# An antibody against a fimbrial protein, one mutant at a time

A glutamine in a loop of the target, a fimbrial protein from Pseudomonadota, meets both chains of the starting antibody Fv. The surrounding loops and strands are rich in charged side chains.

Target: MNANPNRNFRMNVTGLEKLRYVACSSTLSISPKTVSFGAVASREAEMGKTIVERPFSITANKTCNSVYGLNARLSAVNASVSNADTLVPNDNPSVGIRLLDQQDSQRPLVFDREFVLVAPSPDQVVVKNFLAQLRWSTSQPKLGKFNAAATVDVYYK

Starting design: VH: EVKLVESGGGLVQPGGSRKLSCAASGFTFSDNRMAWVRQAPGKGPEWVAFIGLDNILKYYADTVTGRFTISRENAKNTLYLEMSSLRSEDTAMYYCAREADIDDYLRVMDYWGQGTSVTVSS VL: DVVMTQTPLSLPVSLGDQASISCRSSQSLVYSEDNNLLHWYLQKPGQSPKLLIYKASNRFSGVPDRFSGSGSGTDFTLKISRVEAEDLGVYFCSQNRRKPHTFGGGTKLEIK

Structure prediction before any mutation:
């Protein structure tokens, strides 16, 4: 991973190598794998005020036509979790990152809790669209670089 | 004091193109998500397009996907809707609206402009 | 898409009457325990819609207390305790729980 001086969030996929059931398998791809928030526009900081939002997607590719789903669980990397739904970078706790399901308007994903990533479907390619939402964690922020990540563990259902 | 003023409407032939503008004032434009909503005569509003705080996050109604493009110029406090391949069913009053935070994480369209009329007719 | 159905289509009243308007959604609008992402707008003749009620029951800034909203899940009601002339127009419910955000067809509040 590049040590980017910008403000970044990266997602890693795990668990696919540790299949619970080997009759059918899936691959996941994340696009983009690293979400860059870029240069943050100067704004008055307020606790919980949104700074910027960036889309990303997770594409599930199935190896067979069986109808099954995928569940997932998010874990923080180089960050702590606040309010169950906010990733707070260890290297800059002035900000928090929430991950939102684009179809389920405004509802953040909860870390360390299993959720439905892909509902059971005969489709071999399923794309799930999300937002990474960068927010202020304080009214007196320390501006600076950060590199936070989350691991998504995948479970066949 | 929140003011949204749409312009660029008018009569256009089927298959034609139009670019609508929405000039915003009275609030920090770059802190606010924006939308276009249209309303055909005698009908309820129909959401058309959404744009986040910059030109990255965009979402469109299925009825306009591939034909309409939403964009914004934050330096000019202006929202745009580029419409192409226009059809008679696109005839409506087009409003821009501000999507404002009403709670920590919930949003609603709190202010709408006065609208600009687009008529698609032979 | 979430379909929003309003009744009645037209509601004739005398000034001072109580008015009640119904909105039903094809899917639940519950976001959290007591939060429903259902909103009400008033469109007066020749004007754009104005926000009245958000999250089913919360009055927007400057909205008189004669307006009240209630309901949860899929069934919602807007009530006006004493109709005034400035309340006449078309009322729309809307939802933003799921994309695309959708609106009801409207209820016209008019003088008998």
């Amino acid at each position: 991973m590049n040590a980017n001086p910008n403000r970044n969030f990266r997602m890693n996929v795990t668990g696919l190598e540790k299949l619970r059931y080997v009759a059918c398998s899936s691959t996941l791809s994340i696009s983009p794998k690293t979400v860059s928030f870029g240069a943050v526009a100067s704004r008055e900081a307020e606790m919980g005020k949104t700074i910027v939002e960036r889309p990303f997607s997770i594409t599930a590719n199935k190896t067979c036509n069986s109808v099954y789903g995928l569940n997932a669980r998010l874990s923080a990397v180089n960050a702590s979790v606040s309010n169950a739904d906010t990733l707070v970078p260890n290297d800059n706790p002035s900000v928090g990152i929430r991950l939102l399901d684009q179809q389920d308007s405004q509802r953040p994903l909860v870390f360390d809790r299993e959720f439905v990533l892909v509902a059971p479907s005969p489709d071999q390619v399923v794309v799930k669209n999300f937002l990474a939402q960068l927010r202020w964690s304080t009214s007196q922020p320390k501006l600076g670089k950060f590199n936070a990540a989350a691991t998504v563990d995948v479970y066949y259902k | 004091e929140v003011k949204l003023v749409e312009s660029g409407g008018g009569l256009v032939q089927p298959g034609g193109s139009r670019k609508l503008s929405c000039a915003a004032s009275g609030f920090t434009f770059s802190d606010n998500r924006m939308a276009w909503v249209r309303q055909a005569p005698g009908k309820g509003p129909e959401w058309v397009a959404f744009i986040g705080l910059d030109n990255i996050l965009k979402y469109y109604a299925d009825t306009v996907t591939g034909r309409f493009t939403i964009s914004r110029e934050n330096a000019k406090n202006t929202l745009y809707l580029e419409m192409s391949s226009l059809r008679s069913e696109d005839t409506a009053m087009y409003y821009c609206a501000r999507e404002a935070d009403i709670d920590d994480y919930l949003r609603v369209m709190d202010y709408w402009g006065q609208g600009t009329s687009v008529t698609v007719s032979s | 898409d979430v379909v929003m159905t309003q009744t009645p289509l037209s509601l004739p009243v005398s000034l001072g009457d109580q008015a009640s308007i119904s909105c039903r959604s094809s899917q639940s609008l519950v976001y959290s325990e007591d939060n429903n992402l259902l909103h009400w707008y008033l469109q007066k003749p020749g004007q754009s819609p104005k926000l009245l009620i958000y999250k089913a029951s919360n009055r927007f800034s400057g909205v008189p207390d004669r307006f009240s909203g209630s309901g949860s899940g899929t069934d919602f009601t807007l009530k006006i305790s004493r109709v005034e002339a400035e309340d006449l127009g078309v009322y729309f419910c809307s939802q933003n729980r799921r994309k695309p955000h959708t609106f009801g067809g409207g209820t016209k509040l008019e003088i008998k």

Every structure here, like every gain, loss or tie, is a computational estimate rather than a measurement. Numbering is sequential along each chain, which makes that glutamine Q106. Each mutant is built on, and compared with, the best design so far, called the template.

## CDR-H3 and neighbouring loops

Does heavy-chain D104E/Y105E with light-chain R97A compromise binding relative to the template?

Prediction: Yes, severely. In the template, heavy-chain D104 forms a salt bridge with target R135, heavy-chain Y105 lies against target R98, and light-chain R97 pairs with target D104. The mutant cannot be placed reliably, so no single change can be blamed. The starting design stays.

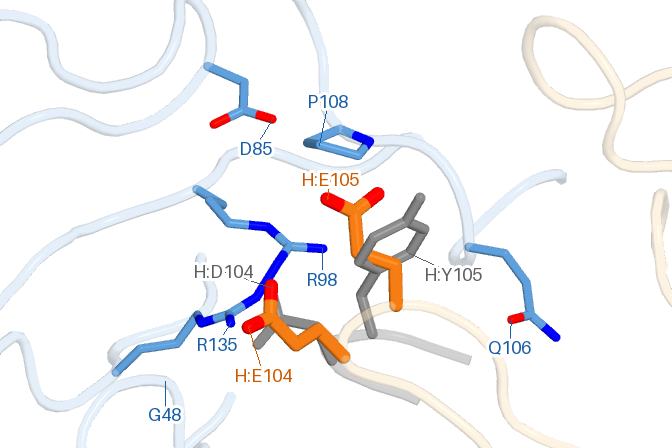
Heavy-chain D104E/Y105E near target D85, R98 and R135, with old side chains gray, new ones orange and target residues blue. In every panel, a dashed line is a polar contact in that particular model; a bond that most other predictions lack is treated as absent in the text.

Is heavy-chain L53F/D104E/R107N worth making?

Prediction: Probably, yes; a gain in binding is expected. Heavy-chain F53 rests on target T50 and V52, which leucine only grazes, and heavy-chain N107 hydrogen-bonds to target Q106. Heavy-chain E104 keeps the backbone hydrogen bond to target R135 but loses the salt bridge. The larger ring may fill space better, though its share is not isolated. All three changes enter the template.

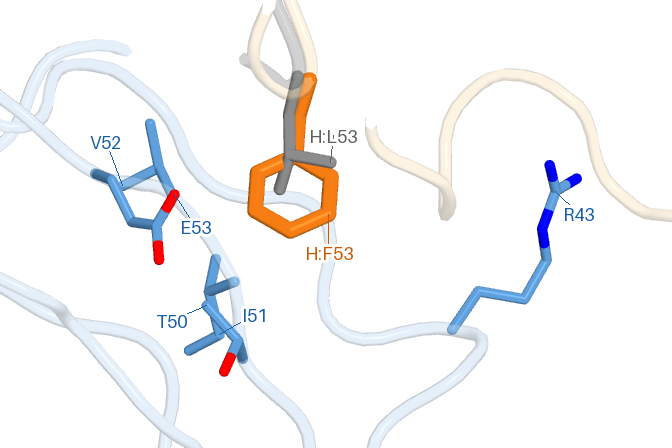
Heavy-chain L53F beside target T50, I51 and V52.

Might heavy-chain D101Y/Y105L make this a weaker binder?

Prediction: Yes, a far weaker one. Heavy-chain D101 only brushes target T50, while Y105 of the same chain covers target R98. With no dependable model of the mutant, either crowding by the new tyrosine or loss of the old one is plausible. Neither change is kept.

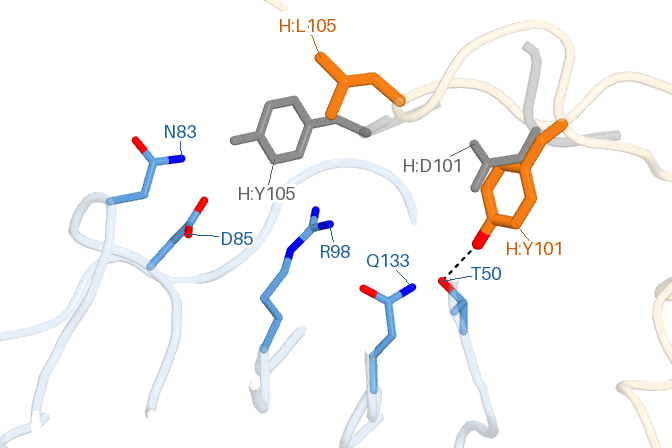
Heavy-chain D101Y/Y105L with target T50, D85 and R98.

Does the reversal heavy-chain N107R compromise binding?

Prediction: No, it about matches the template. Asparagine's hydrogen bond to target Q106 gives way to one from the arginine's backbone, apparently an even trade. The template keeps asparagine.

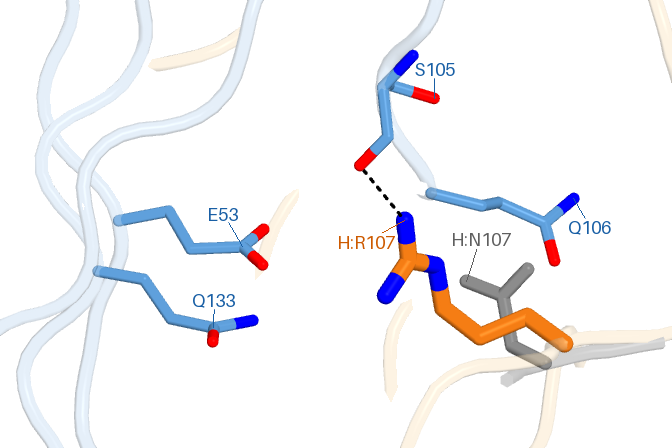
Heavy-chain N107R near target E53, S105 and Q106.

## CDR-L3 and the heavy-chain loops

What about heavy-chain I56E with light-chain R98Q: is it worth it?

Prediction: Probably not; binding is expected to fall sharply. Heavy-chain I56 leans on target R54, and light-chain R98 skims target Q103 and D104. Glutamate might seem a natural partner for the target arginine, but the mutant has no convincing bound arrangement, leaving the cause open. Both changes are dropped.

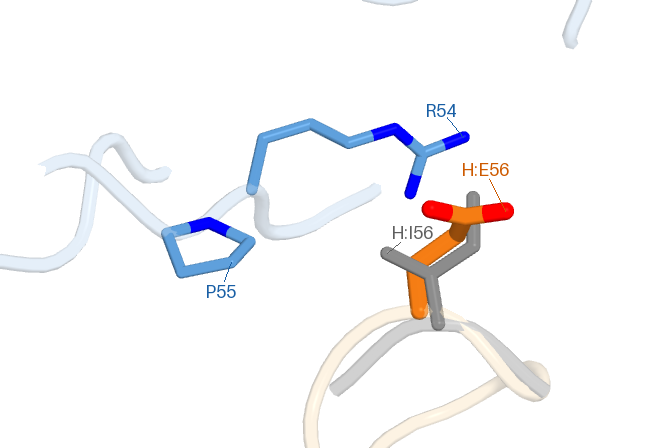
Heavy-chain I56E beside target R54 and P55.

Would light-chain R97K/H101Y weaken the binder?

Prediction: No, it comes out stronger. Light-chain R97 pairs with target D104 but also sits near the positive target R107; lysine gives up both interactions. Light-chain Y101 just reaches target S105 and Q106, whereas histidine makes no steady contact.

Nearby, light-chain R98 settles against target Q103 and D104 and hydrogen-bonds to Q103, while light-chain Y31 loses its bond to the target Q106 backbone. Less repulsion and a better-seated loop may explain the gain. Both changes carry forward.

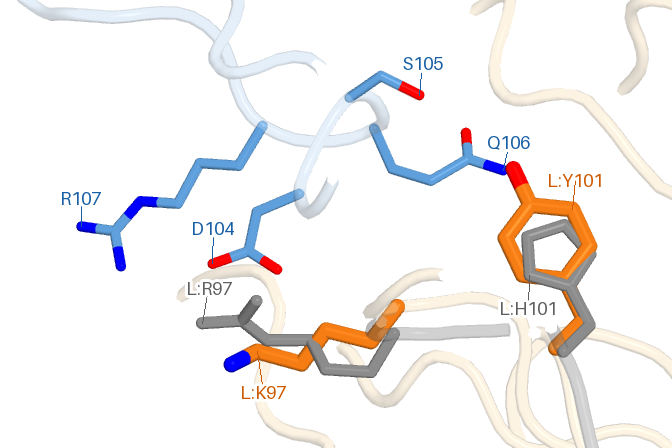
Light-chain R97K/H101Y along target D104, S105, Q106 and R107.

Does light-chain R98T compromise binding relative to this template?

Prediction: Yes, it does. Arginine lies along target Q103 and D104, hydrogen-bonding to the first and forming a salt bridge with the second. Threonine offers only a hydrogen bond to target D104, probably for lack of reach and charge. Arginine stays.

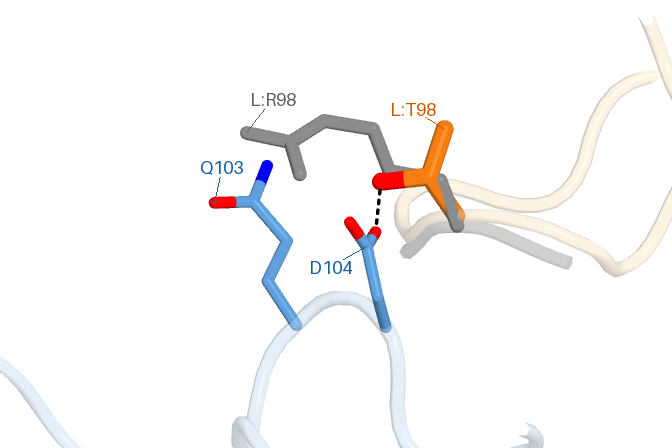
Light-chain R98T with target Q103 and D104.

Is heavy-chain N107R worth making on the current template?

Prediction: Probably, yes; binding is expected to improve. Arginine preserves asparagine's hydrogen bonds to target Q106, presses against that residue and bonds to the backbone of target S105. Light-chain Y31 gains a backbone hydrogen bond to target R107, while light-chain K99 loses one to target Q103.

The same change is neutral without light-chain R97K/H101Y, which suggests that the two chains cooperate around this target loop. Arginine joins the template.

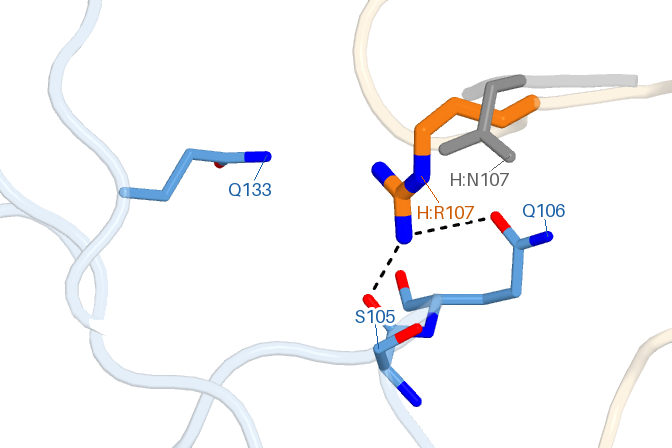
Heavy-chain N107R with target S105, Q106 and Q133.

Could heavy-chain L106F with light-chain N96S make the binder weaker?

Prediction: Yes, weaker. Phenylalanine, like leucine, hardly meets target Q106, although light-chain S96 gains a backbone hydrogen bond to it. Meanwhile target Q106 loses a hydrogen bond from heavy-chain R107 and its contact with light-chain L37, and heavy-chain Y105 loses its hydrogen bond to target R98. These losses seem to outweigh the gains, and the template stands.

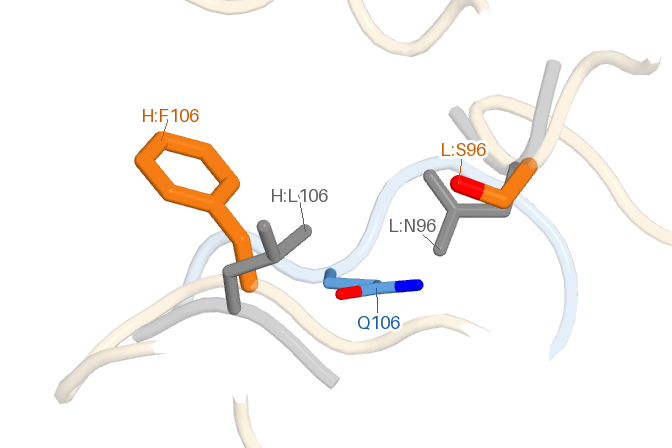
Heavy-chain L106F and light-chain N96S around target Q106.

Does light-chain R98K compromise binding?

Prediction: Yes, greatly. Lysine keeps the charge but merely grazes target Q103, losing the hydrogen bond there and the salt bridge to target D104. Taken with the threonine result, this suggests a need for arginine's long side chain and flat, hydrogen-bonding guanidinium group. The change is discarded.

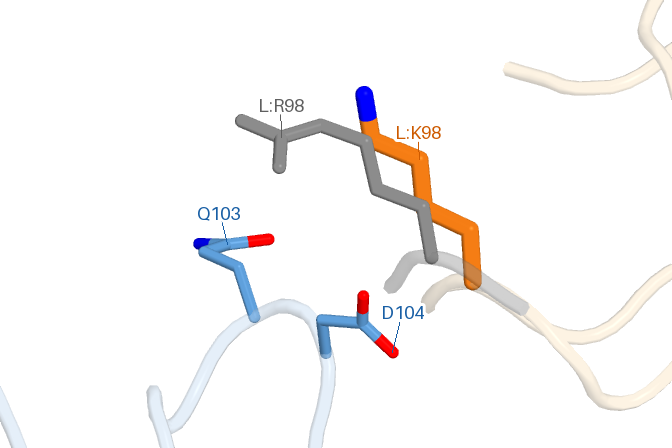
Light-chain R98K beside target Q103 and D104.

## CDR-H1 and the light-chain loops

Is heavy-chain R33L with light-chain K97Y worthwhile?

Prediction: Probably not; a steep drop in binding is expected. Leucine cannot reproduce the salt bridge from heavy-chain R33 to target E53, and tyrosine adds bulk where light-chain K97 lightly meets target Q103 and D104. Either could matter, as the mutant's placement is uncertain. The template is unchanged.

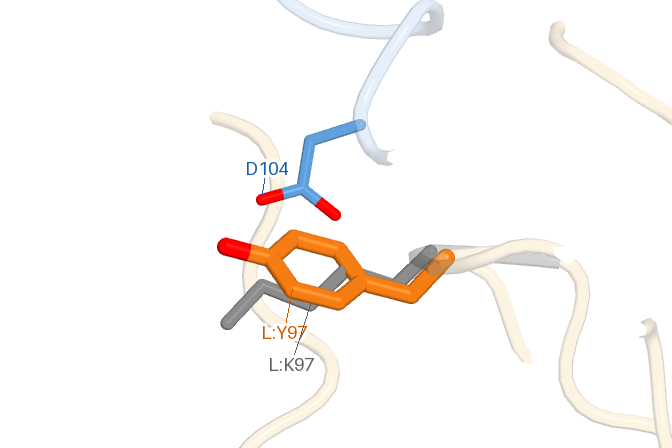
Light-chain K97Y near target D104, with the mutant laid onto the template's pose.

Might heavy-chain R33S with light-chain Y31E give a weaker binder?

Prediction: Yes, much weaker. Target E53 again loses its partner, and glutamate replaces the ring that lies on target Q106 and R107. No trustworthy complex emerges, and neither change is kept. Both mutants lacking heavy-chain R33 fare badly, which hints at its importance, but each carries a second change.

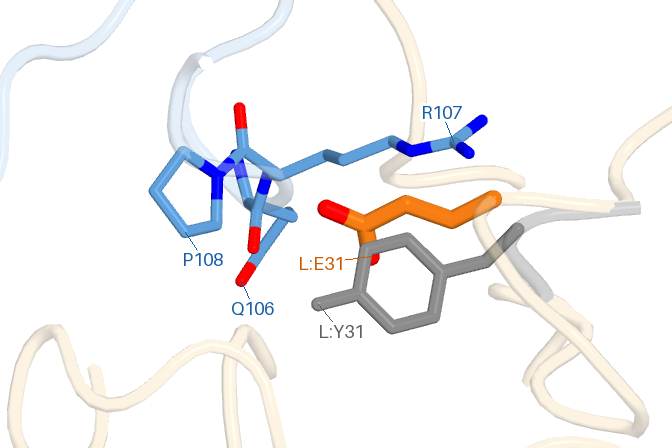
Light-chain Y31E near target Q106, R107 and P108, with the mutant laid onto the template's pose.

Does light-chain S32D compromise binding?

Prediction: No, it roughly equals the template. Serine has no lasting target contact, and aspartate only brushes target R107, perhaps too loosely for the opposite charges to count. Serine remains.

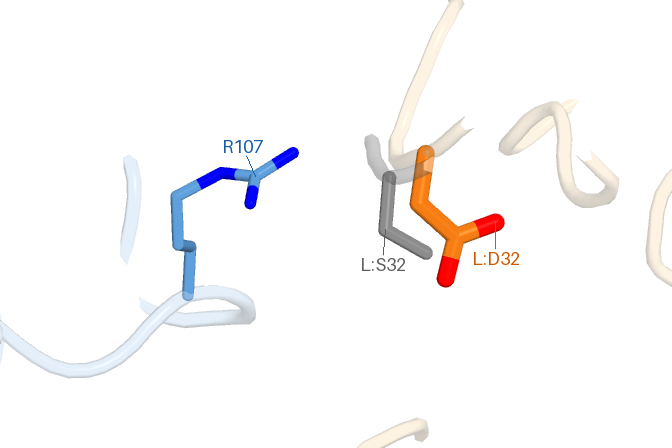
Light-chain S32D beside target R107.

## CDR-H2

And heavy-chain F53L/I56A: is it worth making?

Prediction: Probably, yes; stronger binding is expected. Phenylalanine spans target T50, V52 and E53, whereas leucine holds only T50. Alanine still meets target R54, as isoleucine does.

Heavy-chain L57 trades target P55 for E53 and Q102, and heavy-chain Y59 reaches target Q103, though heavy-chain R107 loses a hydrogen bond to target Q106. Smaller side chains may let the loop settle differently, but neither change is tested alone. Both are kept.

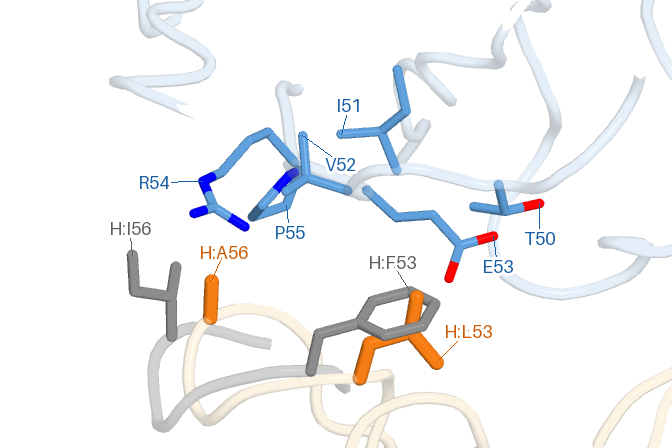
Heavy-chain F53L/I56A along target T50 to P55.

## The whole interface

This last mutant is the best overall and is predicted to bind far better than the start. It differs from the start by heavy-chain I56A/D104E and light-chain R97K/H101Y, and its interface is modelled with confidence.

Final design: VH: EVKLVESGGGLVQPGGSRKLSCAASGFTFSDNRMAWVRQAPGKGPEWVAFIGLDNALKYYADTVTGRFTISRENAKNTLYLEMSSLRSEDTAMYYCAREADIDEYLRVMDYWGQGTSVTVSS VL: DVVMTQTPLSLPVSLGDQASISCRSSQSLVYSEDNNLLHWYLQKPGQSPKLLIYKASNRFSGVPDRFSGSGSGTDFTLKISRVEAEDLGVYFCSQNKRKPYTFGGGTKLEIK

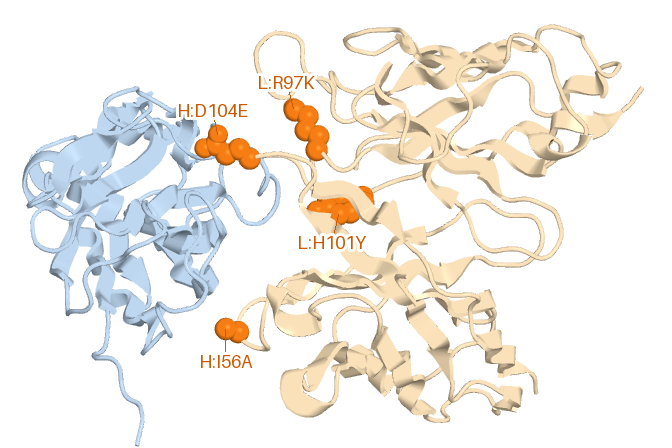
The final complex, with the target pale blue, the binder pale orange and side chains that differ from the start as orange spheres.

The predictions favor a binder that holds the target loop from Q102 to R107 with both chains. The clearest evidence is for arginine at light-chain 98, against target Q103 and D104. Arginine is also favored at heavy-chain 107, against target S105 and Q106, once light-chain K97 and Y101 are present.

Less directly, they support tyrosines against target arginines: light-chain Y31 on target R107 and heavy-chain Y105 on target R98. Opposite charges complete the modelled interface, with heavy-chain D31, R33, D54 and E104 pairing with target K49, E53, R54 and R98, respectively. At heavy-chain 53 and 56, leucine with alanine is favored over phenylalanine with isoleucine.

The predictions argue against lysine or threonine at light-chain 98. More tentatively, because those changes come in combinations, they also argue against giving up heavy-chain R33, heavy-chain Y105 or light-chain Y31.